The target is nuclear transport factor 2 from Schistosomatidae: MSNYMLYPENYHELGASFVTQYYHFMQVDRNSVDTFYHPQARMTYEGQEIVGKDKIAEKFRSLPANTIQIVTTSVDVHPCENSILILVRGQLKCDEDPILPFCEMFFLRKFGNCFLISDSMFRLSLHNF

The starting binder is a nanobody of 122 residues: QVQLVESGGGVVQAGGSLRLSCAASGSISGDSELAWYRQAPGNVRRLVAAIKYKKEKPNYEDSVRGRFTISRDNAENTVSLQMNSLKPEDTAIYYCNVITPRPLQEDGVPSWGQGTQVTVSS

Predicted complex (target, then binder):
């Protein structure tokens, strides 16, 4: 049964809190980030589609960076039914590499009293003139 | 609901030191991290240092490593940031927060406090 017109009243606060927690752990404990994902979540990472929480966790472990620093420059949050759509623009620095802009989208679906990522998309925002 | 109050900010000359404190009221879970963030005028809030409840090995932003020390007193529910060899670039409002590696709960969303101002003059 769809509750399209019902949505979390505090969706801005929920989105902001999620973004803070997600990127905090991406910076300090990448192995714990899978806790935010639904078991059957879908992630597209730089064009590679990955399905399943375990495979997503494996992708994060395989990233060739020892340290990652992240700042978010803008966060947009919309409610969508009982779910939350989030668009993030930010900058990241892996190890000693140059700072790179990125964008990332999250769709958080409600399961019981919790929100989990069911879908995400990540892209470096590289410009080729 | 955990509430966090930052203190210890002030004005100091370059090369000086300050100690920030963050007092938490309420219960903090054992898998939580306590963290300091900072926000300079016109810039975004960014991570400075983080420490886990059950782990003593902190994480630091590159620009503060070796100069800042985060410490945690679980009995007093406090986290501190000892800031040495301060530079004008460290001028910012400093915030503490409690961060957990758990799915977001609809009714348990924390918010940032007012922070504590640190100003480093040359």
């Amino acid at each position: 049964m769809s509750n399209y017109m019902l949505y979390p009243e505090n969706y801005h606060e929920l989105g902001a809190s999620f973004v803070t927690q997600y990127y905090h752990f991406m910076q300090v404990d990448r192995n714990s980030v899978d806790t935010f994902y639904h078991p059957q979540a879908r992630m597209t990472y730089e064009g590679q589609e990955i399905v399943g929480k375990d495979k997503i966790a494996e992708k994060f472990r395989s990233l060739p960076a020892n340290t990652i620093q992240i700042v978010t420059t803008s966060v947009d949050v919309h409610p969508c039914e009982n779910s939350i759509l989030i668009l993030v623009r930010g900058q990241l620095k892996c190890d000693e590499d140059p700072i790179l802009p990125f964008c990332e989208m999250f769709f958080l679906r409600k399961f019981g009293n919790c929100f989990l990522i069911s879908d995400s998309m990540f892209r470096l925002s590289l410009h080729n003139f | 609901q955990v509430q966090l109050v930052e203190s210890g900010g002030g004005v100091v000359q370059a090369g000086g030191s300050l100690r920030l404190s963050c007092a938490a009221s309420g219960s903090i879970s054992g898998d939580s991290e306590l963290a300091w963030y900072r926000q300079a005028p016109g810039n975004v809030r960014r991570l400075v240092a983080a420490i886990k409840y059950k782990k003593e090995k902190p994480n630091y932003e590159d620009s503060v490593r070796g100069r800042f020390t985060i410490s945690r007193d679980n009995a007093e529910n406090t986290v501190s940031l000892q800031m040495n060899s301060l530079k004008p670039e460290d001028t910012a409002i400093y915030y503490c927060n409690v961060i957990t590696p758990r799915p977001l709960q609809e009714d348990g969303v924390p918010s940032w406090g007012q922070g504590t101002q640190v100003t480093v003059s040359s």

The site spans a helical face of the target, including Leu14, Gln21, His24 and Phe25, and a neighbouring loop and strand from Asn113 to Leu116. The binder's CDR3 loop reaches across both, with Ile99 and Pro101 against target Phe25, and the Leu104 backbone hydrogen-bonded to that of target Phe115. CDR1, CDR2 and the framework add contacts around target His24, Val28, Asp29 and Gln69.

Residues are numbered sequentially along each chain, without an antibody numbering scheme. All structures and outcomes here are computed predictions that no experiment has verified. Every replacement is made in the working design, the best binder so far, which is initially the starting sequence.

Is the p.Ala50Asn + p.Leu104Tyr + p.Glu106Gln + p.Asp107Asn design a poorer binder than the working design?

Prediction: Yes, a far poorer one, and it is dropped. Originally, binder Ala50 grazes target His24 and Val28, Leu104 rests on target Leu14, Glu106 forms a salt bridge with target Lys110, and Asp107 hydrogen-bonds to target Asn113. The altered binder cannot be placed reliably, so its contacts are unknown. Losing the salt bridge or enlarging the leucine could matter, but no single replacement can be blamed.

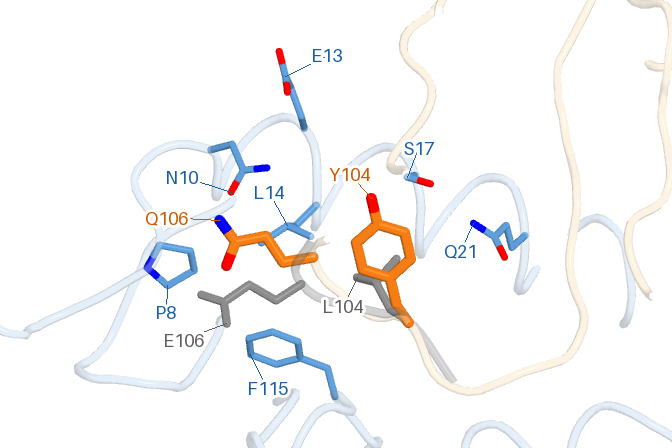
Binder p.Leu104Tyr + p.Glu106Gln, with old side chains in gray, new ones in orange, and target residues including Asn10, Leu14 and Phe115 in blue. Each close-up shows one of several predicted models, with close polar atoms joined by dashes; the discussion ignores those that don't recur across predictions.

Could you help me understand how p.Pro101Gly affects recognition of the target?

Prediction: Recognition suffers, so proline stays. Its ring lies against target Phe25 and Ser32. Glycine keeps the backbone hydrogen bond to target Thr35, and the loop gains others to target Gln21, but the ring's packing disappears. The new bonds apparently cannot make up for proline's nonpolar surface and stiffness.

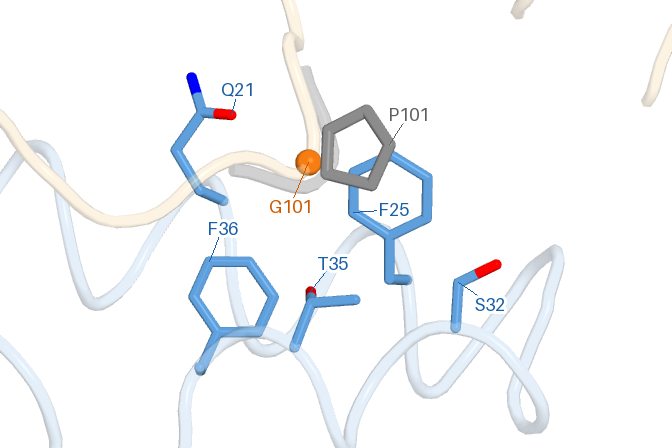
Binder p.Pro101Gly with target Gln21, Phe25, Ser32 and Thr35.

Would p.Arg102Gly help or hurt the interaction with the target?

Prediction: It helps, and this becomes the working design. The CDR3 arginine only brushes target Gln21, Thr35 and Phe36. Glycine takes over the backbone hydrogen bond to Thr35 from binder Pro101. Binder Thr100 gains a backbone bond to target Gln21, and Leu104 gains packing against target Phe18 and Phe115, although Glu106 loses its bond to target Asn10. Removing a long, little-used side chain may let the loop settle closer.

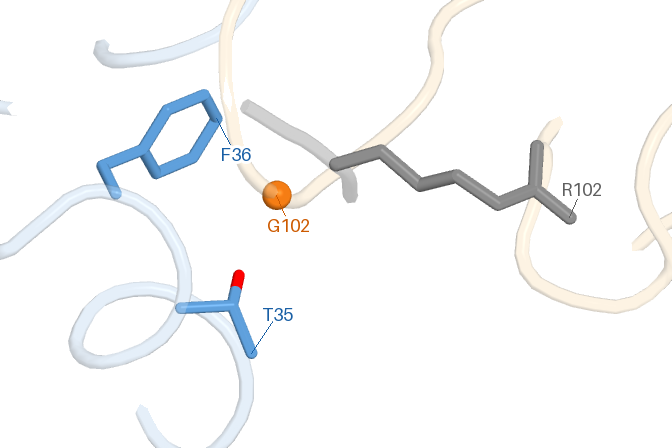
Binder p.Arg102Gly beside target Thr35 and Phe36.

With p.Pro103Leu, does the binder become less sticky toward the target?

Prediction: Yes, much less sticky, and proline is retained. Both side chains sit against Cys114 and Leu116 on the target's strand, so the contacts do not explain the drop. Proline restricts backbone rotation and may hold CDR3 in a shape that leucine cannot maintain.

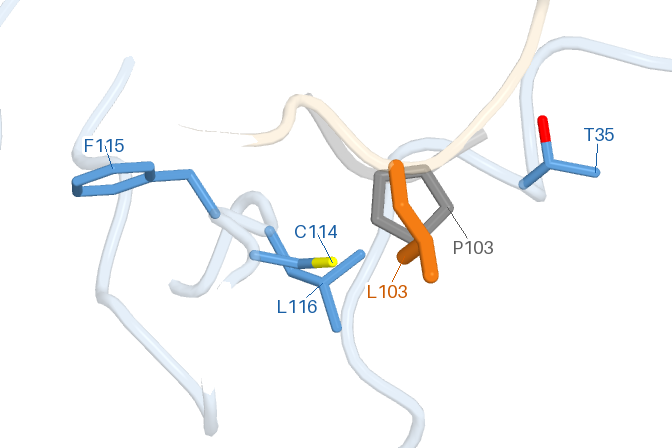
Binder p.Pro103Leu with target Thr35, Cys114, Phe115 and Leu116.

True or false: relative to the working design, p.Ile99Val would favor binding to the target.

Prediction: False; binding is about the same, and the working design keeps isoleucine. Valine is one carbon smaller but still reaches target Gln21, His24 and Phe25, suggesting that either branched, nonpolar side chain covers this patch. In the framework, binder Asp62 loses a hydrogen bond to target Gln69 at no evident cost.

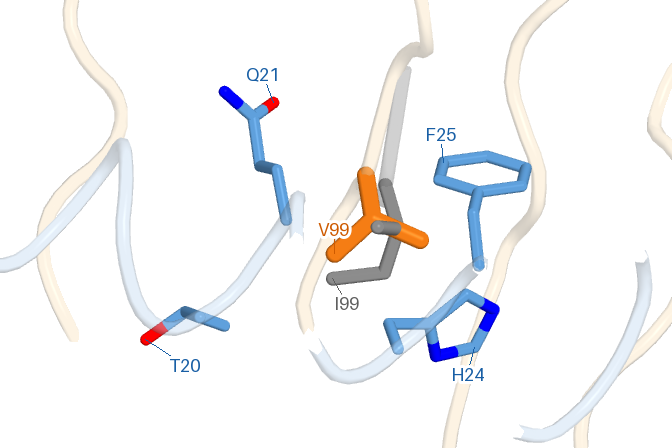
Binder p.Ile99Val with target Thr20, Gln21, His24 and Phe25.

Is the p.Leu104Ile design a poorer binder than the working design?

Prediction: Yes, a poorer binder, so leucine remains. Leucine nestles among target Leu14, Ser17, Phe18 and Phe115. Isoleucine preserves the backbone bond to Phe115 but packs only against Phe18, and framework contacts with target Gln27 and Val71 also go. The two side chains are equal in size, but isoleucine branches nearer the backbone, which probably suits this largely hydrophobic pocket less well.

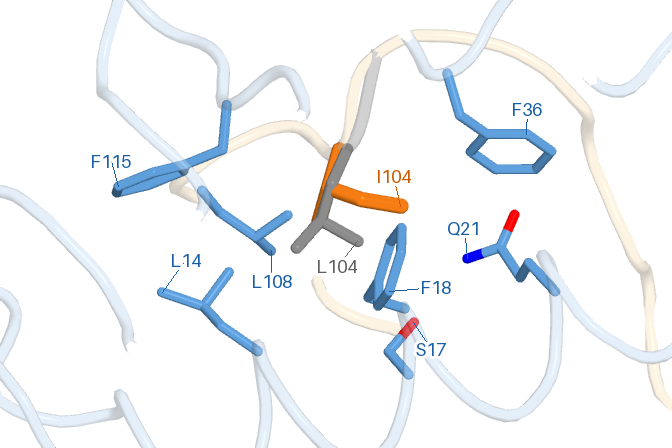
Binder p.Leu104Ile among target Leu14, Ser17, Phe18 and Phe115.

What does p.Thr100Ser do to the binder's recognition of the target?

Prediction: Recognition suffers, and the replacement is discarded. Threonine's backbone hydrogen-bonds to target Gln21, whereas serine only skims Gln21, Phe25 and Phe36. The bond between binder Asp62 and target Gln69 is also lost. Without threonine's methyl branch, this stretch of CDR3 may be too mobile.

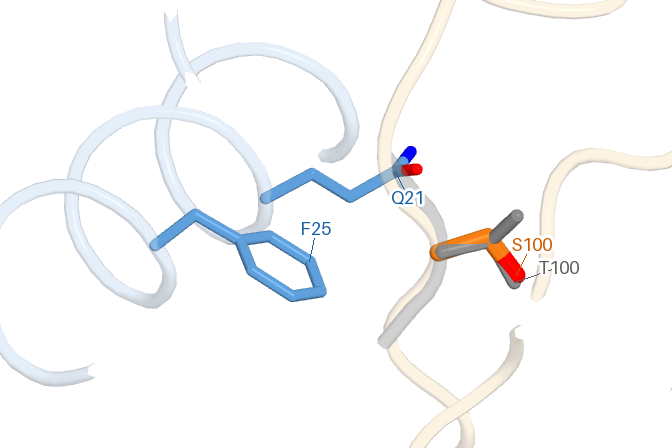
Binder p.Thr100Ser beside target Gln21 and Phe25.

Would p.Pro110Ala help or hurt the interaction?

Prediction: It helps, and Ala110 joins Gly102 in the working design. Near the end of CDR3, proline and alanine alike make only glancing contact with target Ser17. Elsewhere, binder Glu33 gains packing against target His24 and binder Glu106 against target Asn113, while Thr100 gives up its bond to target Gln21. The benefit seems indirect, perhaps because removing the ring lets the loop readjust.

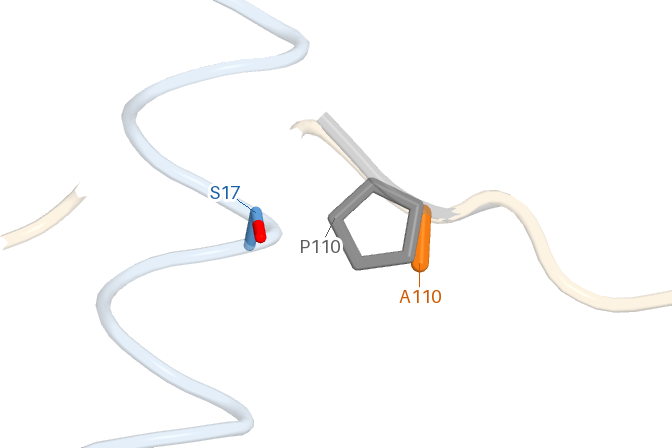
Binder p.Pro110Ala next to target Ser17.

If you can, please tell me: does p.Asn59Arg + p.Ile99Val + p.Thr100Val + p.Leu104Phe make the binder less sticky toward the target?

Prediction: Yes, far less sticky, and the set is rejected. In CDR2, Arg59 keeps asparagine's contact with target Val28 and adds a hydrogen bond to its backbone. Both valines touch what their predecessors did, and Phe104 adds target Gln21 to leucine's partners. However, binder Glu33 now approaches the like-charged target Asp29, and CDR3 trades packing on target Glu13 and Asn113 for packing on Leu14 and Ser17. Repulsion or a crowded pocket could be responsible, but the replacements cannot be disentangled.

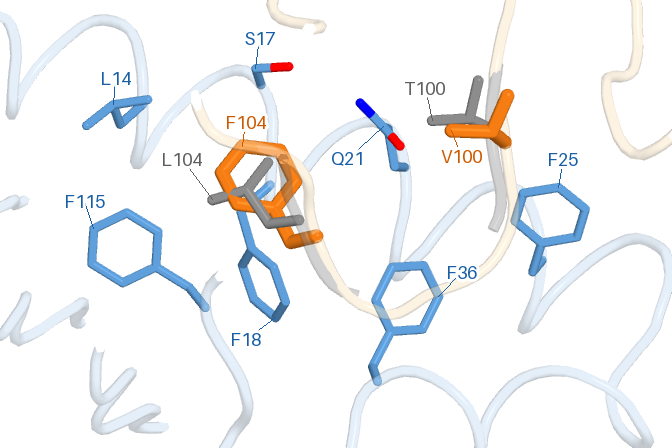
Binder p.Thr100Val + p.Leu104Phe with target Leu14, Phe18, Gln21, Phe25 and Phe115.

True or false: p.Ile99Leu + p.Gly102Ser + p.Pro103Asp + p.Leu104Ile would favor binding.

Prediction: False; it strongly disfavors binding, and the working design stands. Leu99 and Asp103 keep the previous partners, although aspartate puts a charge against the nonpolar target Cys114 and Leu116. Ser102 lacks glycine's backbone bond to target Thr35, which shifts to binder Pro101. Ile104 again packs only against target Phe18. That replacement is unfavorable alone and probably contributes, but the share of the others is unknown.

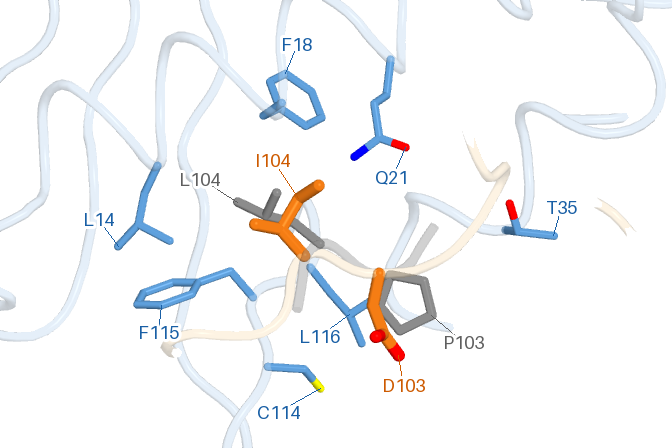
Binder p.Pro103Asp + p.Leu104Ile with target Leu14, Phe18, Cys114, Phe115 and Leu116.

Is the p.Gln105Arg design a poorer binder than the working design?

Prediction: No, a roughly equivalent one, and glutamine stays. Either CDR3 side chain only grazes target Leu14, Asn113 and Cys114. The added positive charge forms no salt bridge, which may be why it matters so little.

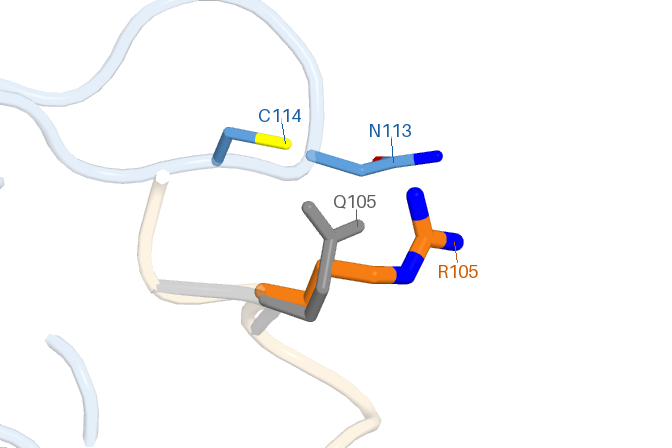
Binder p.Gln105Arg beside target Asn113 and Cys114.

How does p.Lys52Arg affect how well the binder recognises the target?

Prediction: Recognition suffers, so lysine is kept. Both residues form a salt bridge from CDR2 to target Asp29, and the contacts offer no explanation for the difference. Arginine's broad, flat tip may be harder to accommodate than lysine's compact amine.

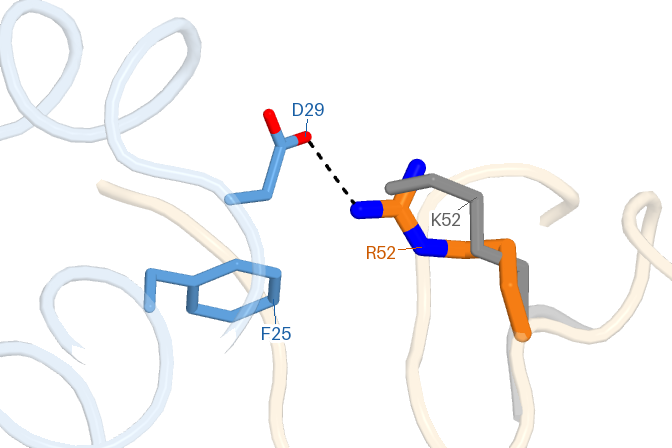
Binder p.Lys52Arg with target Phe25 and Asp29.

With Gly102 and Ala110 now in place, would p.Pro101Gly help or hurt the interaction?

Prediction: It hurts greatly, and proline again stays. Proline presses against target Phe25, while glycine hardly reaches it. New contacts from binder Thr100 to target Gln21 and from binder Val109 to target Ser17 do not compensate. The penalty is larger than before, possibly because consecutive glycines leave the loop too loose.

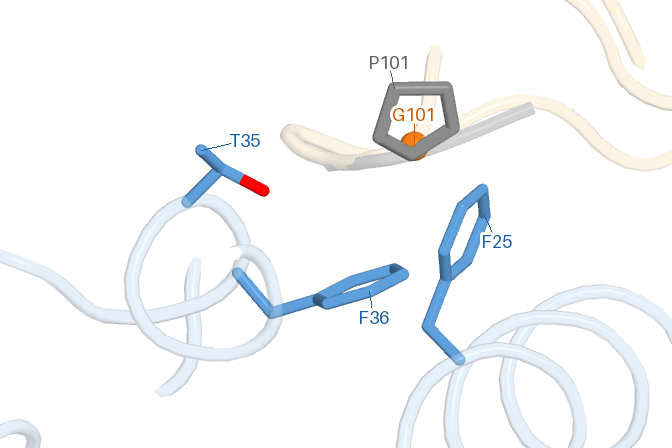
Binder p.Pro101Gly with target Phe25, Thr35 and Phe36.

With p.Pro103Ile, does the binder become less sticky toward the target?

Prediction: Yes, much less sticky, and the design is set aside. Isoleucine keeps proline's contacts with target Cys114 and Leu116, though neighbouring binder Leu104 loses its packing against target Ser17. As leucine also fares badly at position 103, the requirement seems to be proline's geometry more than hydrophobicity.

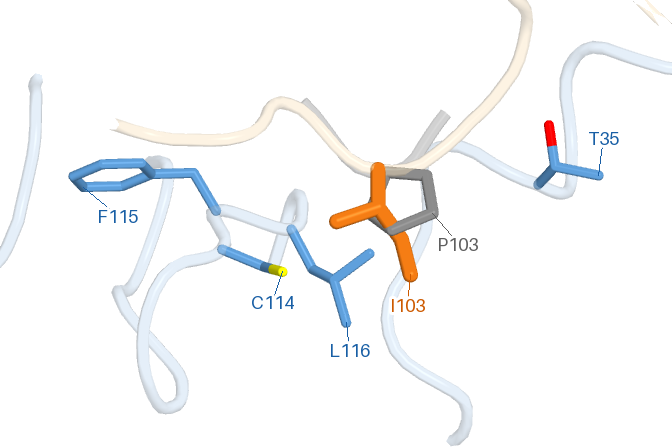
Binder p.Pro103Ile with target Thr35, Cys114, Phe115 and Leu116.

True or false: p.Glu33Ser + p.Leu34Met + p.Ile99Val + p.Thr100Pro would favor binding.

Prediction: True, and all four enter the working design. In CDR1, Ser33 keeps glutamate's hydrogen bond and packing with target His24, gives up target Phe25, and removes a negative charge. Neither leucine nor methionine at position 34 touches the target consistently. Val99 preserves isoleucine's contacts, and Pro100 rests on target Gln21, which threonine only brushes.

Binder Tyr37, Ala50 and Glu106 gain packing against target His24, Val28 and Lys110 respectively, while Glu106 leaves target Phe115. A stiffer CDR3 or less charge near target Asp29 might explain the gain. Only p.Ile99Val has been tried alone, with little effect, so the credit belongs to the group.

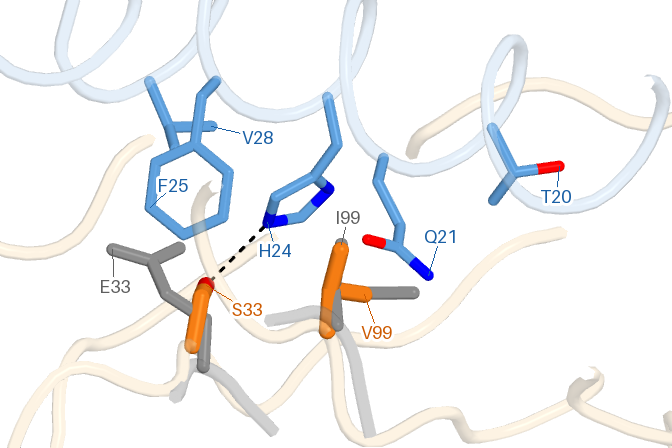
Binder p.Glu33Ser + p.Ile99Val with target Gln21, His24, Phe25 and Val28.

The best design overall, predicted to be far better than the start, carries p.Glu33Ser + p.Leu34Met + p.Ile99Val + p.Thr100Pro + p.Arg102Gly + p.Pro110Ala and has a confidently modelled interface.

Its sequence is: QVQLVESGGGVVQAGGSLRLSCAASGSISGDSSMAWYRQAPGNVRRLVAAIKYKKEKPNYEDSVRGRFTISRDNAENTVSLQMNSLKPEDTAIYYCNVVPPGPLQEDGVASWGQGTQVTVSS

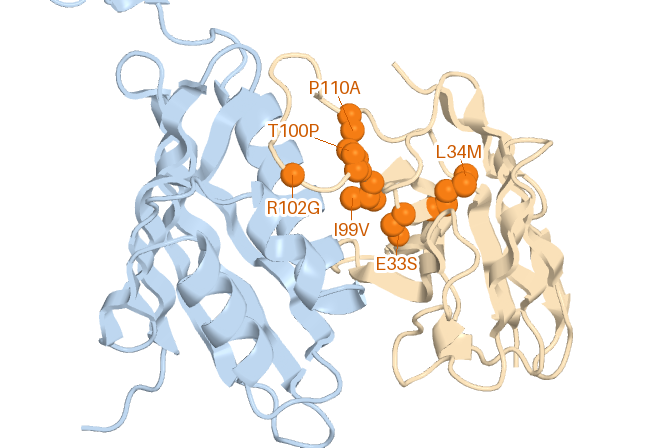
The whole final complex, with the target in pale blue, the binder in pale orange, and side chains that differ from the start as orange spheres.

Against this target, the predictions favor a precisely shaped, largely nonpolar CDR3. Valine or isoleucine at binder position 99 covers target Gln21, His24 and Phe25. Binder Pro101 and Pro103 meet target Phe25 and the Cys114 to Leu116 strand, with Gly102 between them bonding to target Thr35. Binder Leu104 fills the pocket of target Leu14, Phe18 and Phe115. Alanine is preferred to proline at binder position 110, while position 105 accepts glutamine or arginine.

Around this core, the favored design pairs binder Lys52 with target Asp29, binder Glu106 with target Lys110, and binder Asp62 with target Gln69 and Lys93. Binder Ser33 and Tyr37 hydrogen-bond to target His24, though Ser33, Met34 and Pro100 are supported only as part of a set. In the binder, the predictions argue against giving up the prolines at 101 and 103, reshaping Leu104, or placing serine at 100 or arginine at 52, even when the replacement appears to preserve the contacts.